# Side-chain swaps in a minibinder against a HEPN domain-containing protein

Target, a HEPN domain-containing protein from the TACK group (possibly a single domain): MSNTRKIEEKINAIWEKLMQKFPREKESIELLRYYFSEAIRLFEEGSYEMSFLSAYKIIREPTVVDPRQYISDKREGKPSSFSEIRAVLMHSRRRDIQINPKRIRETKTKLPQYTLEVIERAIKFLEKLTLDEYDSH

Starting binder: MRRKRKISLRVAAHLVYLRHMIDNGAPEDDREEFREALRELAELSDSPDDREAYRDRERILDEYDREVEAEEDGEDEEDEE

In silico complex, binder last:
């Protein structure tokens, strides 16, 4: 079984659970599904920057709160967060990010790795959304 | 008997964010920023279930803050000896 097949089986189960848990939010779930599908397609095409941005949207779109505090912090032993990586790619004028040619080059060199990381984080995030962690109380 | 509430996808996402923040020991400034966001989201919510869920999340964060403060006080007491 190919790695793509295993990923498809896992994520399809997650989409089904999300549709069952949030039946009135089909449009929002379909948007997340679109972003994930695009992230995979773009990664397979070698379009790593656009793949990263598509996968990052999955974590960003369900909330109005900036996920930097949530997902950026714990790439243990690593120099930058996902939101910092995004800022570099978008040439963002964030107050806490220094963007220079060296940092842009280094970020783009590692981008295939960063993209796999953010895709995996998005899968874990979606899976956690399916959990009912308040039923135990 | 507590009824099961129907929370939105957004509220569920904020629970995941809260748990990640707690599990990774987010600094006090980040926790306060998130608490303020939860209060604003509760005020803007049209759903009673979502408002209650945001209040529950604020209480979870408050309890975490108390646990952190208690651990710090205990360490200070040991240093006194």
């Amino acid at each position: 079984m190919s790695n793509t097949r295993k990923i498809e089986e896992k994520i399809n189960a997650i989409w089904e659970k999300l549709m069952q848990k949030f039946p009135r939010e089909k449009e929002s779930i379909e948007l997340l599904r679109y972003y994930f599908s695009e992230a995979i397609r773009l990664f397979e095409e070698g379009s790593y920057e656009m793949s990263f941005l598509s996968a990052y949207k999955i974590i960003r779109e369900p909330t109005v709160v900036d996920p930097r505090q949530y997902i950026s912090d714990k790439r243990e032993g690593k120099p930058s967060s996902f939101s910092e990586i995004r800022a570099v790619l978008m040439h963002s004028r964030r107050r806490d990010i220094q963007i220079n040619p060296k940092r842009i080059r280094e970020t783009k060199t590692k981008l295939p790795q960063y993209t796999l990381e953010v895709i995996e984080r998005a899968i874990k995030f979606l899976e956690k959304l399916t959990l009912d962690e308040y039923d135990s109380h | 008997m507590r009824r099961k509430r129907k929370i939105s996808l957004r509220v569920a996402a904020h629970l995941v964010y809260l748990r990640h923040m707690i599990d990774n020991g987010a600094p006090e400034d980040d926790r306060e920023e998130f608490r303020e966001a939860l209060r604003e989201l509760a005020e803007l919510s049209d759903s009673p279930d979502d408002r209650e869920a945001y209040r529950d999340r604020e209480r979870i964060l408050d309890e975490y803050d108390r646990e952190v403060e208690a651990e710090e006080d205990g360490e200070d007491e040991e240093d006194e000896e």

All structures and outcomes here are model predictions, and none has been tested experimentally.

## 1. A13G

Binding to the target under A13G was predicted to be impaired. In the binder's first helix, A13 rested against target F125, whereas glycine only grazed F125 and L129. Binder Y17 also lost its packing against target Y70. The alanine methyl probably served both to fill space and to stabilize the helix.

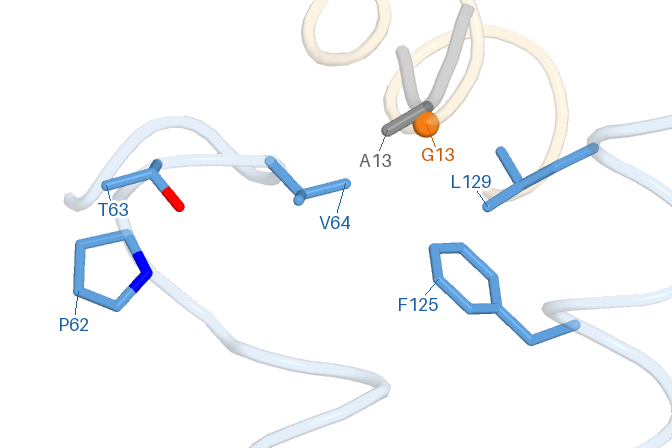
A13G near target P62, F125 and L129, with the old side chain gray, the new one orange and target residues blue. Each close-up shows one of several predicted models, with close polar atoms joined by dashes; the text goes by what most predictions agree on, which may be fewer bonds.

## 2. R10E

The binder with R10E underperformed the parent sequence, still the starting design, in predicted binding. Both residues at this first-helix position brushed target P62, T63 and V64, so contacts did not explain the decline. The charge reversal may have been unfavorable near a loop flanked by acidic target E61 and D66.

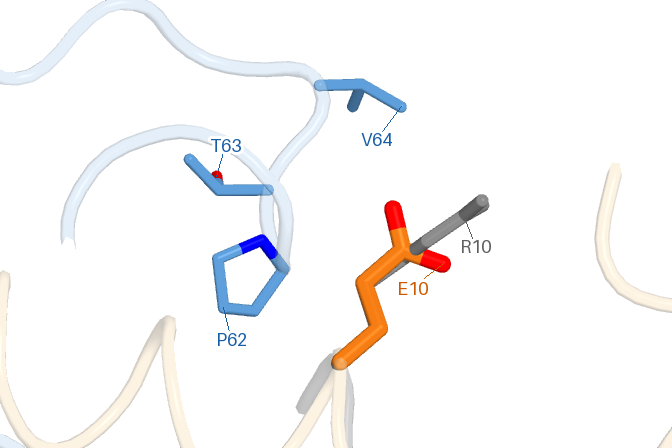
R10E beside target P62, T63 and V64.

## 3. S8Y

S8Y was assessed, and the binder was predicted to perform far worse than the parent sequence. S8, in the loop preceding the first helix, had lightly touched target F22 and E25. The variant could not be placed reliably, perhaps because this loop had little room for an aromatic ring.

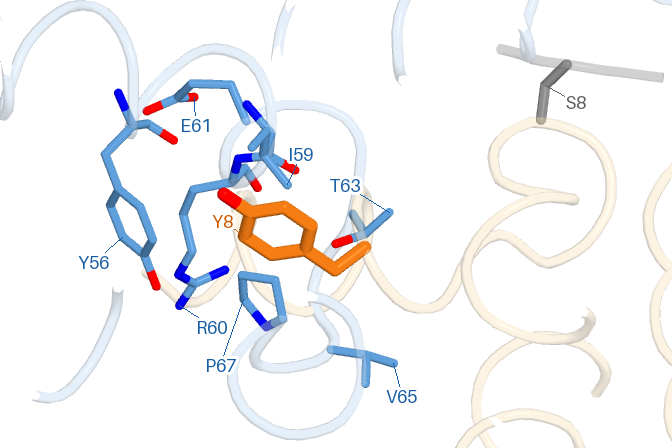
S8Y overlaid on the parent pose, with target Y56, I59, R60 and E61.

## 4. H14Q and I60G

Under H14Q and I60G together, modelled binding was severely impaired, and no dependable pose emerged. First-helix H14 had lain against target T63 and V65, while third-helix I60 had no consistent target contact. Losing the histidine ring could have weakened the interface, and glycine could have destabilized the fold, but the effects were not separated.

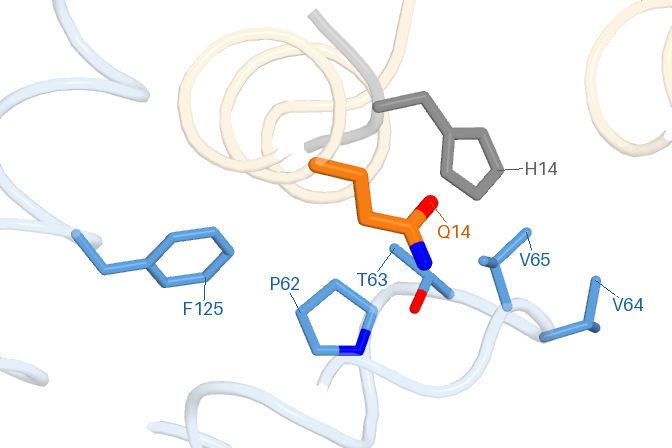
H14Q overlaid on the parent pose, with target T63, V64 and V65.

## 5. R19N

The binder with R19N fell far short of the parent sequence in predicted binding. R19, in the first helix, had packed against target E133, and the variant's position on the target was uncertain. Asparagine, being shorter, neutral and less suited to helices, was plausibly a poor replacement beside an acidic residue.

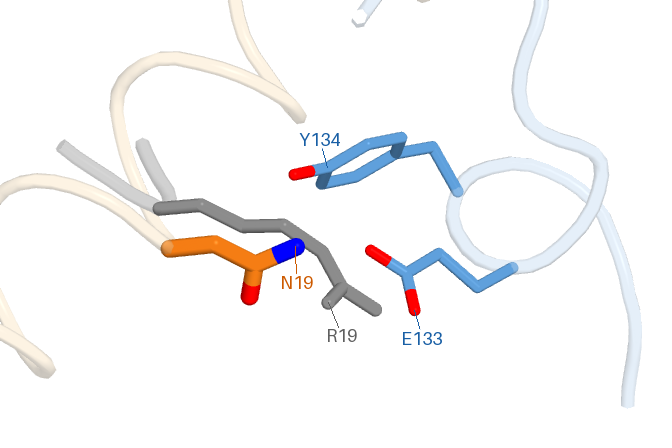
R19N beside target E133 and Y134.

## 6. A13L and L15W

A13L and L15W were assessed together, and the computed outcome was far worse than for the parent sequence. Both enlarged first-helix residues: A13 had sat against target F125, while L15 had no persistent target partner. The model found no convincing arrangement. Crowding was a possible cause, though neither swap could be singled out.

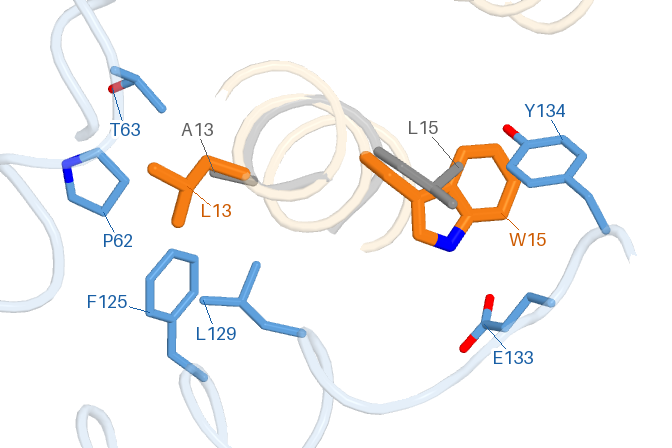
A13L and L15W overlaid on the parent pose, with target F125, L129 and Y134.

## 7. M21I and F34Q

Binding under M21I and F34Q was predicted to drop sharply, with no reliable pose. First-helix M21 had skimmed target Q69, and second-helix F34 had leaned on target V65. Polar glutamine may have suited that nonpolar contact poorly, but the branched isoleucine could also have been responsible.

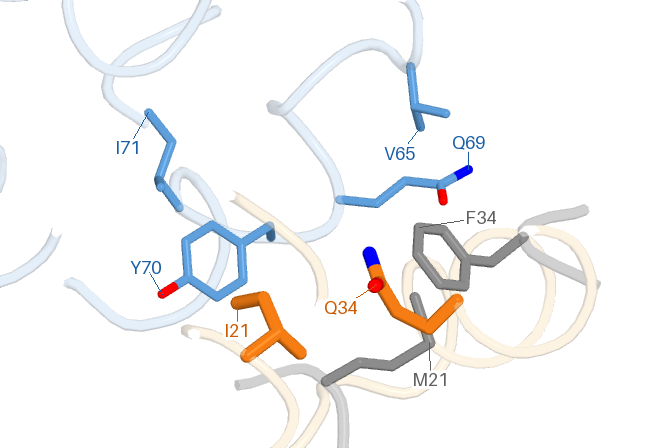
M21I and F34Q overlaid on the parent pose, with target V65, Q69 and Y70.

## 8. S8V

The binder with S8V greatly underperformed the parent sequence in the model. Serine's light contacts with target F22 and E25 gave way to an unresolved pose. Because valine is much smaller than tyrosine, the loop appeared sensitive even to modest enlargement, or to losing the serine hydroxyl.

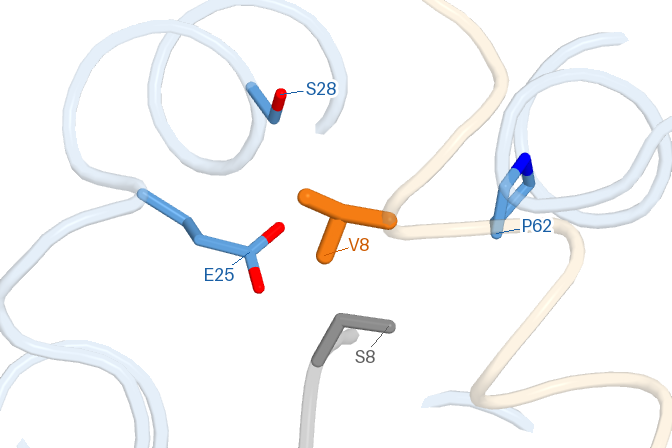
S8V overlaid on the parent pose, with target E25, S28 and P62.

## 9. R10D

R10D was assessed, and predicted binding was weaker than for the parent sequence. Aspartate kept marginal contact with target P62 and T63 but no longer reached V64. Since glutamate had kept all three and also fared worse, the charge change was a likelier shared cause than the lost contact.

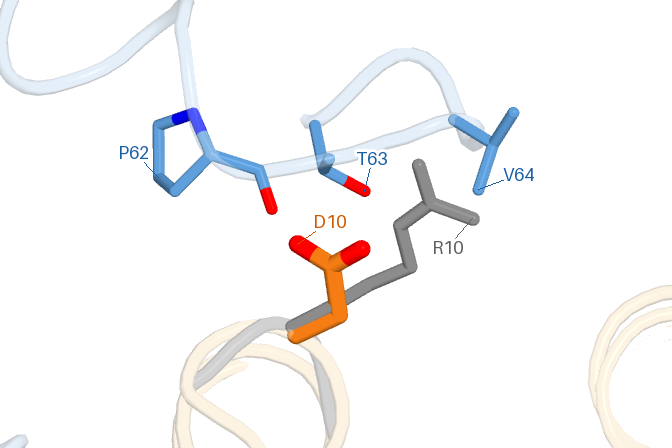
R10D beside target P62, T63 and V64.

## 10. A12L

Modelled binding under A12L was heavily impaired. A12, in the first helix, had fitted against target F22, and the leucine variant had no well-defined placement. Although leucine is also nonpolar, the space beside that ring may have accommodated little more than a methyl group.

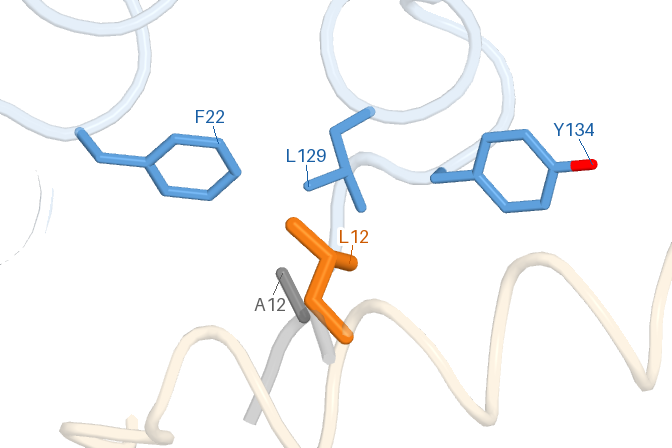
A12L near target F22, L129 and Y134.

## 11. A13S and E33L

The binder with A13S and E33L trailed the parent sequence in predicted binding. The pose shifted, and S13 kept the contact with target F125 while adding P62. In the second helix, E33 had grazed target Q69, whereas L33 lay against target K74. A hydroxyl in nonpolar surroundings or the loss of an acid could each have offset the added packing.

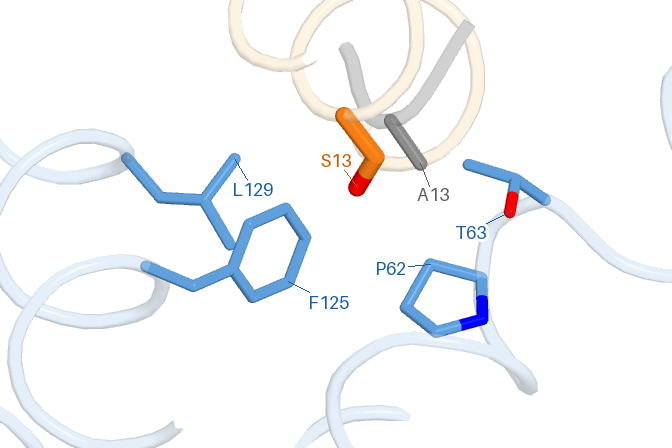
A13S near target P62, T63, F125 and L129.

## 12. S8H

S8H was assessed, and the binder was predicted to perform worse than the parent sequence. Histidine made fuller contact with target E25 than serine had, but the binder moved and its Y17 lost packing against target Y70. The decline was milder than with tyrosine or valine, possibly because histidine's polarity better suited the neighboring glutamate.

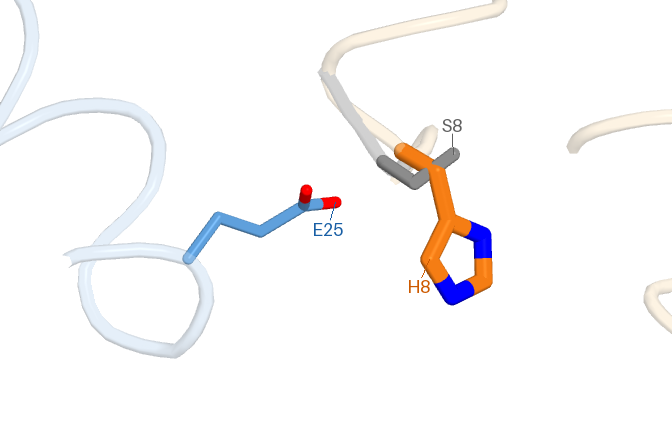
S8H beside target E25.

## 13. S8L and L9I

Under S8L and L9I together, predicted binding was greatly impaired, and the pose was uncertain. Next to loop residue S8, first-helix L9 had packed against target F22 and formed a backbone hydrogen bond to target E25. Isoleucine's branching may have disturbed this arrangement, but earlier results suggested that replacing S8 could have been enough.

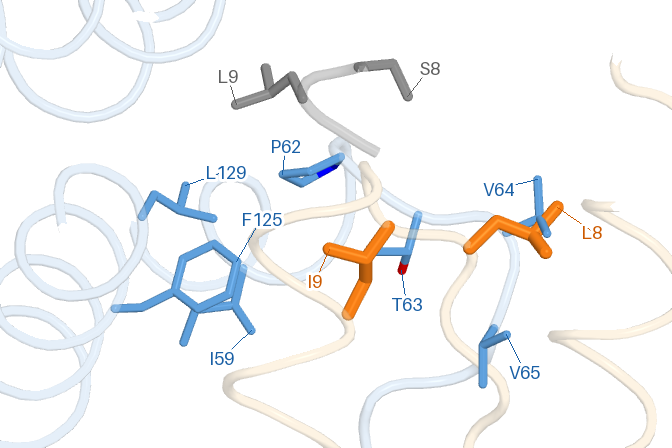
S8L and L9I overlaid on the parent pose, with target P62, T63, V64 and F125.

## 14. L15G

The binder with L15G fell well below the parent sequence in computed binding and could not be positioned with confidence. L15 had made no lasting target contact, so lost packing at the interface was an unlikely explanation. Glycine more probably loosened the helix that carried most of the contacting residues.

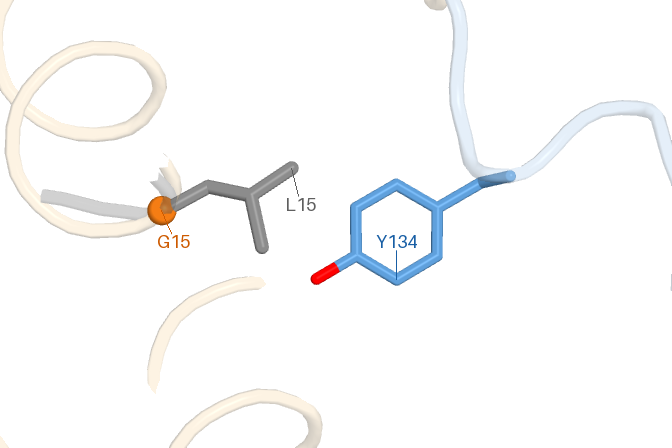
L15G overlaid on the parent pose, with target Y134.

## 15. L15K and D30A

L15K and D30A were assessed together, and the binder was predicted to outperform the parent sequence. Unlike leucine, K15 lightly touched target Y134. In the second helix, A30 settled against target Q69, which aspartate had only brushed, and binder M21 gained packing against target Y70.

Lysine, which favors helices far more than glycine, may have suited the target's acidic tail, while alanine may have allowed a closer approach. Neither swap was isolated, and both were carried forward as the new parent sequence.

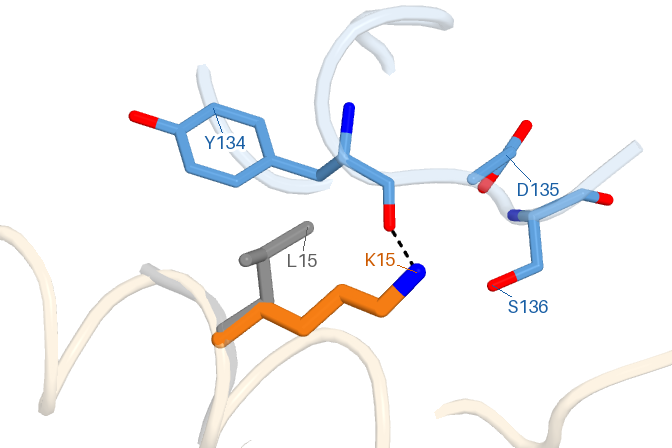
L15K near target Y134, D135 and S136.

## 16. F34L

Binding under F34L was predicted to improve over the new parent sequence. In that parent, second-helix F34 only grazed target Y70, while L34 instead grazed target V65 in a shifted pose. Binder H14 gained packing against target V64, and binder Y17 gained packing against target V65 and a hydrogen bond to the D66 backbone.

Y17 gave up its contact with target F125 and its hydrogen bond to the target I59 backbone, and binder M21 left target Y70. The smaller, still nonpolar leucine probably helped indirectly, by letting the helices reseat along the target loop. The swap was kept.

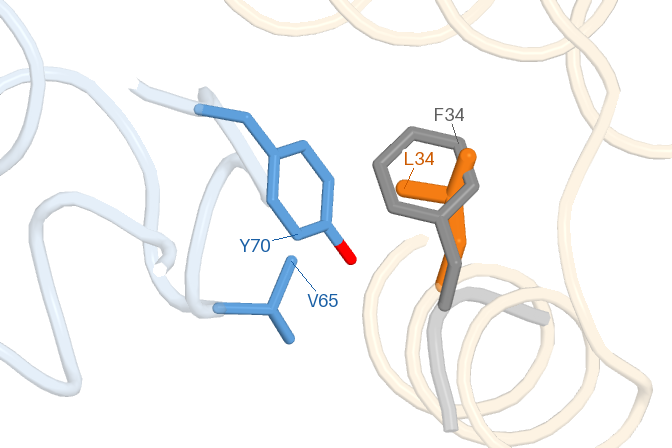
F34L near target V65 and Y70.

## What the predictions favor

The best design combined L15K, D30A and F34L, and was predicted to bind far better than the starting binder, with a confidently modelled interface.

Final binder: MRRKRKISLRVAAHKVYLRHMIDNGAPEDAREELREALRELAELSDSPDDREAYRDRERILDEYDREVEAEEDGEDEEDEE

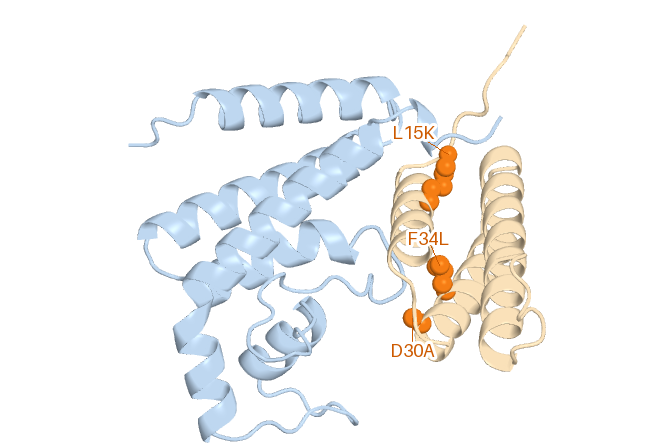
The final complex, with the target pale blue, the binder pale orange and side chains that differ from the start as orange spheres.

The predictions favor a first helix that presents nonpolar side chains to the target's hydrophobic surface. In the final model, binder L9 and A12 met target F22, A13 met P62 and F125, and V16 met F125, K128 and L129. L9 retained its backbone hydrogen bond to target E25. Positions 12 and 13 appear best left as alanine.

Along the target loop, the model favors rings that both pack and form hydrogen bonds. Binder H14 lay against target T63 and V64, and Y17 spanned V65 to R68, bonding to the backbones of V64 and D66, respectively. Binder R10 and L41 also contacted V64, and H20 contacted Q69.

Complementary charges appear to suit the edges. Binder K15 rested on target Y134 and formed a salt bridge with D135. Binder D29 and E33 paired with target R68, against which A30 also packed. At binder position 34, leucine is favored over phenylalanine, given K15 and A30.

The predictions argue against glycine at binder positions 13 and 15, acids at 10, leucine at 12, asparagine at 19, and larger residues in place of S8.